# Side-chain replacements in an antibody Fv against a DUF2524 protein

The target is a DUF2524 domain-containing protein from Paenibacillus larvae.

Target sequence: MSAPVKTSTHIRVNALINEIKRIQQDIDCDQTEYEMHKREGNEELQKYFLAQCMAKKKVIERLTKNLNINLPEEE

Starting Fv, numbered sequentially along each chain: VH: EVQLVESGGGLVQPGGSLRLSCAASEFTISDYNMSWVRQAPGKGLEWVSVISRRGRTAYADSVKGRFTISRDNSKNTLYLQMNSLRAEDTGVYYCARIQLAALRYWGQGTLVTVSS VL: DIQMTQSPSSLSASVGDRVTITCQASQDVGNKLNWYQQKPGKAPKLLIFDATNLQTGVPSRFSASGSGTDFTFTISSLQPEDIATYYCHQGEELFATFGQGTRLEIK

Backbone model:
């Protein structure tokens, strides 16, 4: 995917890392929703949140692996 | 740095109540799943409760119906209300922040002793 | 719920020894297996997450491997400051479960 030809063609590393962390937070939340709906027997929402969780994990994997990004721990 | 500070532990008689607090700094508590974990003297770690970012809660069977996890986002603080306390609830109570299914940040713990 | 069985329950070793601790899950947890160190009187500290990844600041003598149900934690050369109790923890399901712990002492 090419960078857009606009006012900037570069990304601040810290801004990218923060967005990845937010996606990781969403994964934790989706995982919790999946587990709770599984225990409640709500199969429709269980399936939905499992798919959400898996999709976001795949996005993180592609970003970190393909861009050689090592996520630092929070200071 | 990320910090979690528990308070509110103490000595209480069986059947009594106690509220634990966990003050968070350097992060917004409502952005994360948060957990309480306890440890009886000389024993291992036991999960107690979790509250999700969306406010959904779950409890270990041993405390269900007696303990309530909650948070006050305006004070950036997690709580554990403990009612109908029993001797087996004695231990150090830790709060922890969950990130990618790991308990990455822990408080120092607060001691709860249930004894007649 | 997923049960975690940790072995051995206690271990005594000399400085410089290779130390191995195992953890077995009653169900497949994929790679969602974490390892914590707890020194006496202190809170637990995350050492290893997602089965194999070292937390930032953790010395390289610590390592871990495994997936599914069988996991191994290794200290390649034991140091005096490694005296602690070590716990495995599954993060696959909501009800976090810990192993019983392994108390490590120096001879």
């Amino acid at each position: 995917m090419s960078a857009p030809v606009k006012t900037s063609t570069h990304i601040r590393v810290n801004a990218l890392i923060n967005e990845i962390k937010r996606i990781q937070q969403d994964i934790d939340c989706d995982q919790t929703e999946y587990e709770m709906h599984k225990r409640e027997g709500n199969e429709e929402l269980q399936k939905y949140f499992l798919a959400q969780c898996m999709a976001k994990k795949k996005v993180i994997e592609r970003l970190t692996k393909n861009l050689n990004i090592n996520l630092p721990e929070e200071e | 740095e990320v910090q979690l500070v528990e308070s509110g532990g103490g000595l209480v008689q069986p059947g009594g109540s106690l509220r634990l607090s966990c003050a968070a700094s350097e992060f917004t508590i409502s952005d994360y799943n948060m957990s309480w974990v306890r440890q009886a003297p000389g024993k291992g770690l036991e999960w107690v409760s979790v509250i999700s970012r969306r406010g959904r809660t779950a409890y270990a069977d041993s405390v269900k119906g007696r303990f309530t996890i909650s948070r006050d986002n305006s004070k950036n603080t997690l709580y554990l209300q403990m009612n109908s306390l029993r001797a087996e609830d004695t231990g150090v109570y830790y709060c922890a922040r969950i990130q990618l299914a790991a308990l990455r940040y822990w408080g120092q713990g607060t001691l709860v002793t249930v004894s007649s | 719920d997923i049960q975690m069985t940790q072995s051995p329950s206690s271990l005594s070793a000399s400085v410089g020894d290779r130390v191995t601790i195992t953890c077995q899950a009653s169900q497949d947890v994929g790679n969602k297996l974490n390892w914590y160190q707890q020194k006496p009187g202190k809170a637990p500290k995350l050492l290893i997450f997602d089965a194999t990844n070292l937390q930032t600041g953790v010395p390289s003598r610590f390592s871990a491997s495994g997936s599914g149900t069988d996991f191994t934690f290794t200290i390649s050369s034991l140091q005096p400051e490694d005296i602690a109790t070590y716990y495995c923890h599954q993060g696959e399901e909501l009800f976090a479960t810990f192993g019983q712990g392994t108390r490590l002492e120096i001879k």

All structures and effects described here come from computation, not from experiment.

## 1. VH R54K

VH Arg54, in CDR-H2, lies against target Cys29 and forms a salt bridge with Glu33. With lysine, predicted affinity is essentially unchanged, and the starting design remains the current lead. Lys54 keeps the Cys29 contact but loses the salt bridge, which therefore seems dispensable.

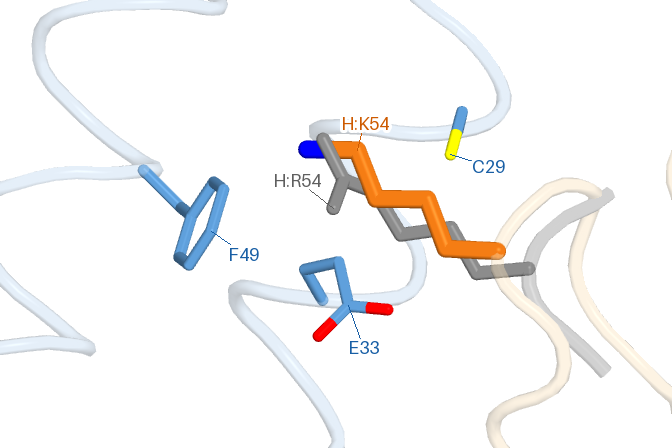
VH R54K near target Cys29, Glu33 and Phe49, with the old side chain gray, the new one orange and target residues blue. Throughout, dashed lines are the polar contacts of just the one model drawn; a bond that most other predictions lack is treated as absent in the text.

## 2. VH L100V

In CDR-H3, VH Leu100 touches target Gln24, and its backbone hydrogen-bonds to Asp28. The variant scores level with the current lead and is not kept. Valine preserves both contacts, suggesting that leucine's extra length adds little.

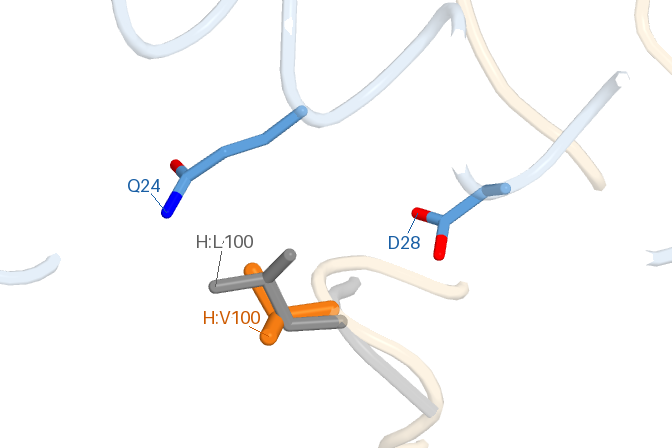
VH L100V beside target Gln24 and Asp28.

## 3. VH R53Y/R97K/L100N and VL Q55N

VH Arg53 and Arg97 form salt bridges with target Asp26 and Glu74, respectively. VH Leu100 contacts target Gln24 and Asp28, and VL Gln55 hydrogen-bonds to target Glu73. Together the replacements are predicted to destabilize the complex and are discarded. The variant cannot be placed reliably, so contacts offer no explanation.

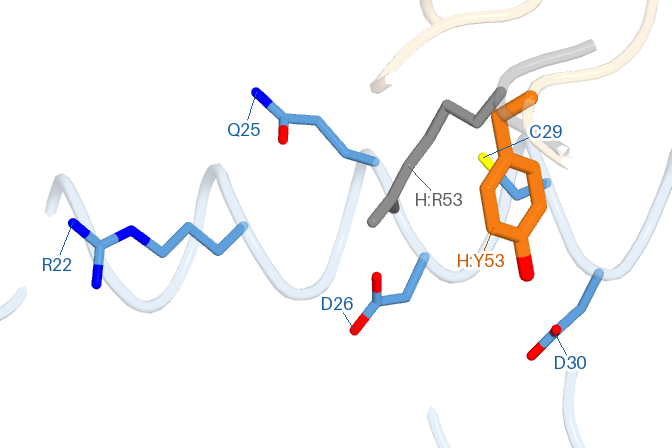
VH R53Y with target Gln25, Asp26 and Cys29.

## 4. VH D31G/S52A/L100E/Y105M

VH Asp31 grazes target Gln25, while VH Ser52, Leu100 and Tyr105 rest against target Thr32, Gln24 and Glu74, respectively. Predicted affinity decreases, and the current lead stands. The new geometry is uncertain. A glutamate near target Asp28 could be repelled, but its effect is not isolated.

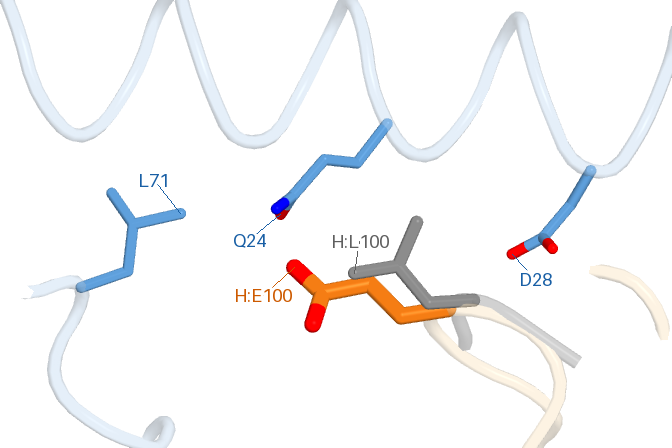
VH L100E, laid onto the earlier design's pose, near target Gln24 and Asp28.

## 5. VH R53S

VH Arg53 lies across target Gln25 and Cys29 and pairs with Asp26. Serine makes no appreciable difference to predicted affinity and is not adopted. It only brushes Cys29, so the arginine's contacts apparently bring little net benefit.

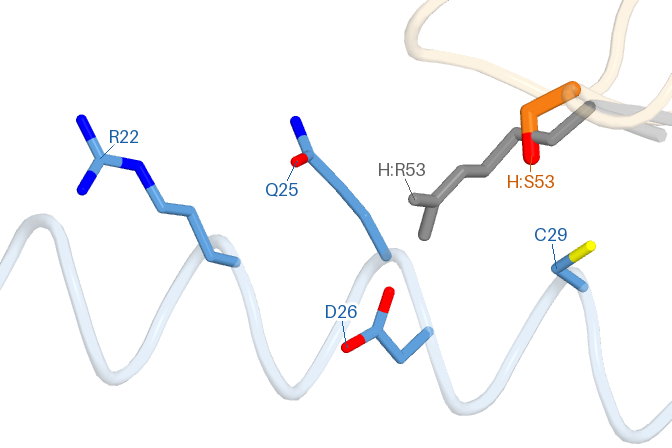
VH R53S near target Gln25, Asp26 and Cys29.

## 6. VH R54W/A101Y and VL E92T

VH Arg54 contacts target Cys29 and Glu33, while the backbones of VH Ala101 and VL Glu92 hydrogen-bond to target Asp28 and Gln31, respectively. This combination scores below the current lead and is dropped. The large aromatic rings may crowd the target helix, although no dependable model of the complex is available to check this.

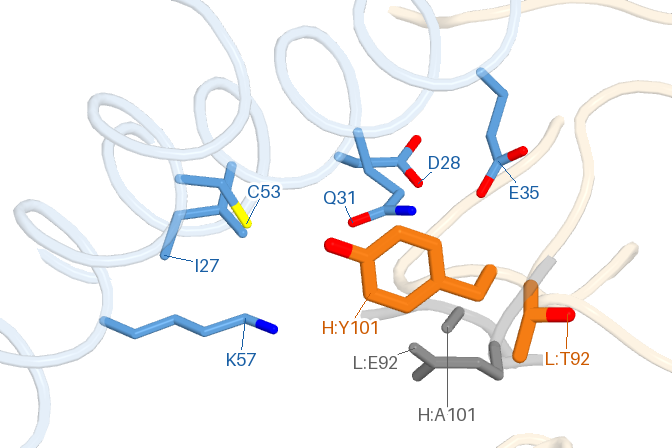
VH A101Y and VL E92T with target Asp28, Gln31 and Glu35.

## 7. VH R56S/L100S/A101Q and VL Q55R

VH Arg56 touches target Met36 and forms salt bridges with Glu33 and Glu40. VH Leu100 and Ala101 hold target Asp28 through their backbones, and VL Gln55 hydrogen-bonds to target Glu73. Predicted affinity increases, making this variant the current lead.

VH Ser56 hydrogen-bonds to Glu33 and still touches Met36, Ser100 retains the backbone bond, and Gln101 now lies against target Gln31. VL Arg55 hardly reaches Glu73. Nearby, VH Ser52 gains a hydrogen bond to Glu33 and VH Val50 meets Met36. Smaller side chains may let the helix settle closer, but no single replacement can be credited.

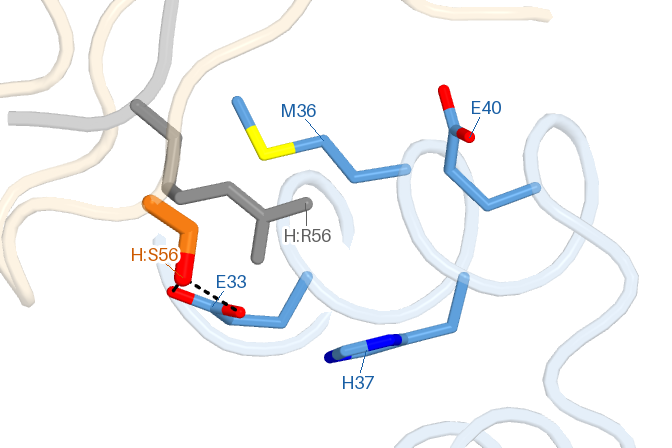
VH R56S beside target Glu33, Met36 and Glu40.

## 8. VL N53S

VL Asn53, in CDR-L2, has no persistent contact with the target. Predicted affinity holds steady, and asparagine stays. Serine makes no lasting contact either, which probably explains the result.

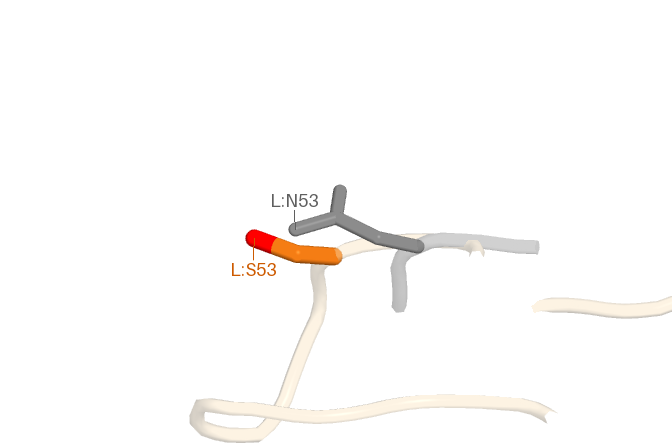
VL N53S, with no target residue close enough to draw.

## 9. VH S52T

VH Ser52 hydrogen-bonds to target Glu33 from CDR-H2. Threonine is predicted to stabilize the complex and is carried forward. It keeps that bond while fitting against target Thr32, Glu33 and Met36. The added methyl group likely fills space along the helix without sacrificing the hydroxyl.

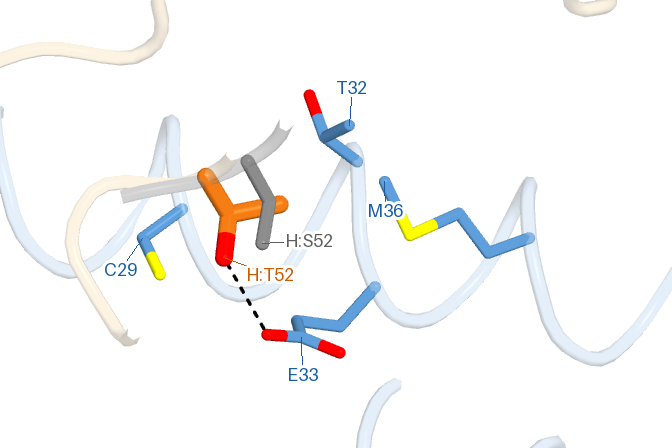
VH S52T among target Thr32, Glu33 and Met36.

## 10. VL A96Y

VL Ala96, in CDR-L3, makes no consistent target contact. Predicted affinity is higher with tyrosine, which joins the current lead. Tyr96 only skims target Thr32 and Glu35. Elsewhere, VL Glu93 gains a salt bridge to target Lys38 and VH Arg54 meets target Glu33, while VH Asp61 loses its bridge to target Arg39. The benefit may be indirect, since the ring's own contacts explain little.

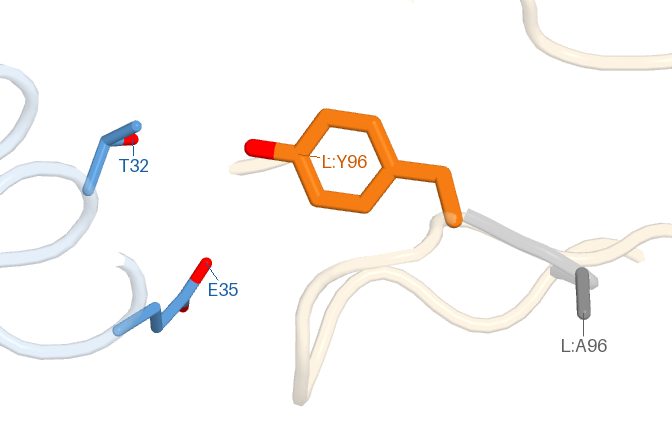
VL A96Y near target Thr32 and Glu35, with the old binder laid onto the new pose.

## 11. VH R104F

VH Arg104, in CDR-H3, forms a salt bridge with Glu73 in the target's acidic tail. The variant scores about the same as the current lead and is set aside. Phenylalanine makes only marginal contact with Glu73, but new bonds from VH Tyr32 and Arg97 to target Glu75 may offset the loss.

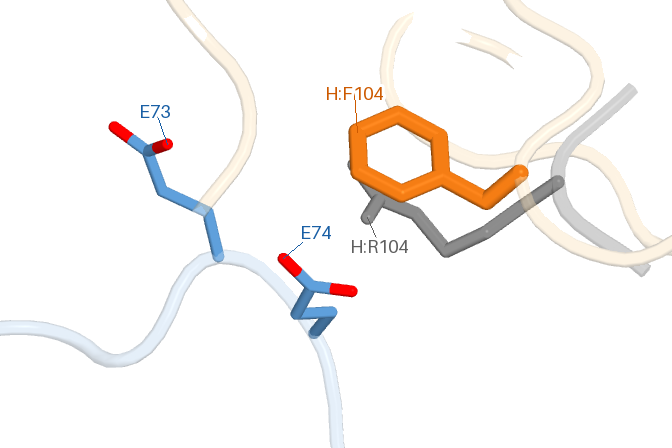
VH R104F beside target Glu73 and Glu74.

## 12. VH N33S and VL F49L/L94K

VH Asn33, in CDR-H1, hydrogen-bonds to target Thr32 and the Asp28 backbone. VL Phe49, in the framework, touches target Glu73, and VL Leu94 lies against target Glu35 and Met36. Predicted affinity is far lower, and the set is rejected. No trustworthy binding geometry emerges. Serine may be too short for asparagine's bonds, and lysine may suit the methionine surface poorly, but these effects cannot be separated.

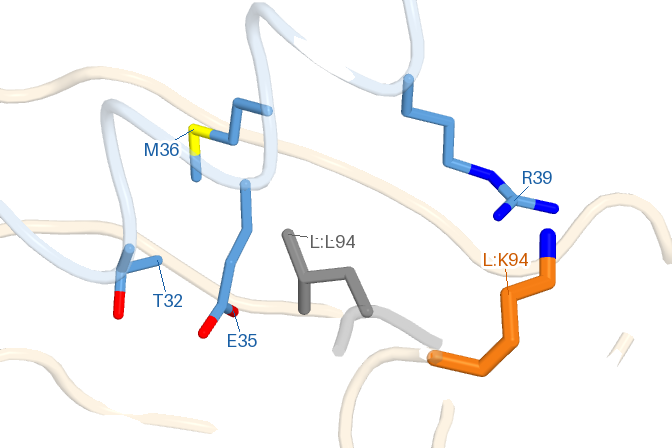
VL L94K, laid onto the earlier design's pose, near target Glu35, Met36 and Arg39.

## 13. VH R104F and VL E92Y/F95P

VH Arg104 pairs with target Glu73. In CDR-L3, VL Glu92 grazes target Gln31 and Glu35, and VL Phe95 rests on target Arg39. The variant scores above the current lead and replaces it.

The new side chains all touch the target only lightly. However, Arg39 trades its salt bridge with VL Asp1 for one with VH Asp61 and gains a hydrogen bond to the VH Tyr59 backbone. Because R104F alone is neutral, the VL pair probably contributes, perhaps by reshaping CDR-L3 so that Arg39 can reach VH.

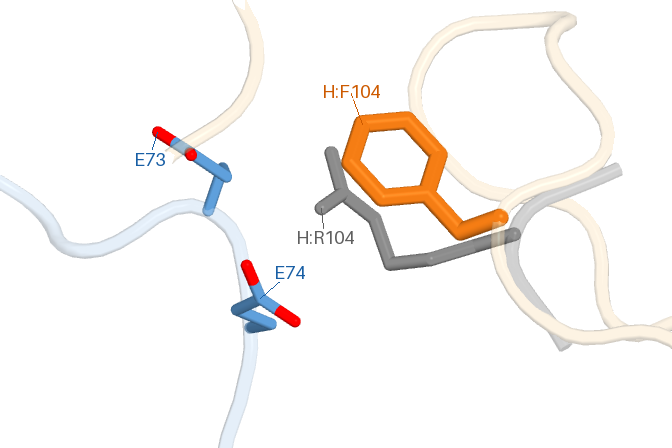
VH R104F with target Glu73 and Glu74.

## 14. VH A58S

VH Ala58, in CDR-H2, sits against target Met36. Predicted affinity scarcely moves, so alanine is retained. Serine keeps the contact and adds a hydrogen bond to target Arg39, which may only repay the cost of removing water from its hydroxyl.

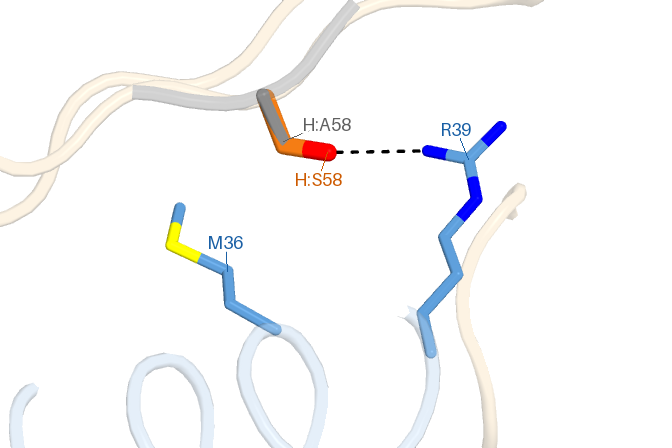
VH A58S beside target Met36 and Arg39.

## 15. VH R53S

In the current lead, VH Arg53 contacts target Gln25 and Cys29 and still pairs with Asp26. The replacement is predicted neither to stabilize nor to destabilize the complex and is not kept. Serine rests against Cys29 alone, again suggesting that the salt bridge is optional.

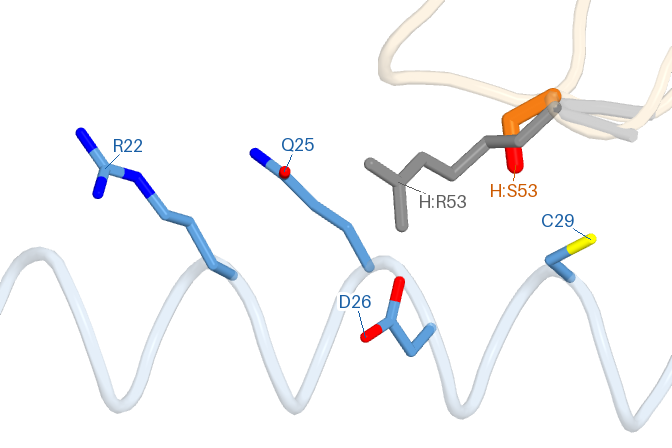
VH R53S with target Gln25, Asp26 and Cys29.

## Final design and target preferences

The best design comes from step 13 and scores far above the start. It carries VH S52T/R56S/L100S/A101Q/R104F and VL Q55R/E92Y/F95P/A96Y.

Final sequence: VH: EVQLVESGGGLVQPGGSLRLSCAASEFTISDYNMSWVRQAPGKGLEWVSVITRRGSTAYADSVKGRFTISRDNSKNTLYLQMNSLRAEDTGVYYCARIQSQALFYWGQGTLVTVSS VL: DIQMTQSPSSLSASVGDRVTITCQASQDVGNKLNWYQQKPGKAPKLLIFDATNLRTGVPSRFSASGSGTDFTFTISSLQPEDIATYYCHQGYELPYTFGQGTRLEIK

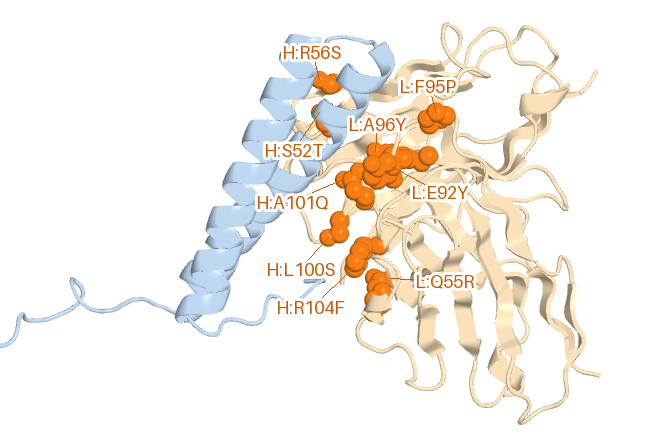
The final complex, with the target pale blue, the binder pale orange and side chains that differ from the start as orange spheres.

The predictions favor a close fit along the target helix from Asp28 to Arg39. Target Thr32, Glu33 and Met36 suit compact side chains that combine packing with hydrogen bonding: threonine at VH 52 and, less certainly, serine at VH 56. VH Asn33, VH Gln101 and the backbone of VH 100 supply further hydrogen bonds, while VL Leu94 gives Met36 a hydrophobic partner. Tyrosine is favored at VL 96, where it hydrogen-bonds to target Glu35 in the final model.

Acidic VL Glu93 and VH Asp61 complement target Lys38 and Arg39, and VH Tyr105 and VL Arg55 meet the acidic tail. Salt bridges from VH 53, 54 and 104 appear optional.

The predictions disfavor the combinations that shorten VH Asn33 while charging VL 94, put bulky aromatics at VH 54 and 101, or include glutamate or asparagine at VH 100. Each of these cautions rests on grouped replacements, so the responsible residue remains uncertain.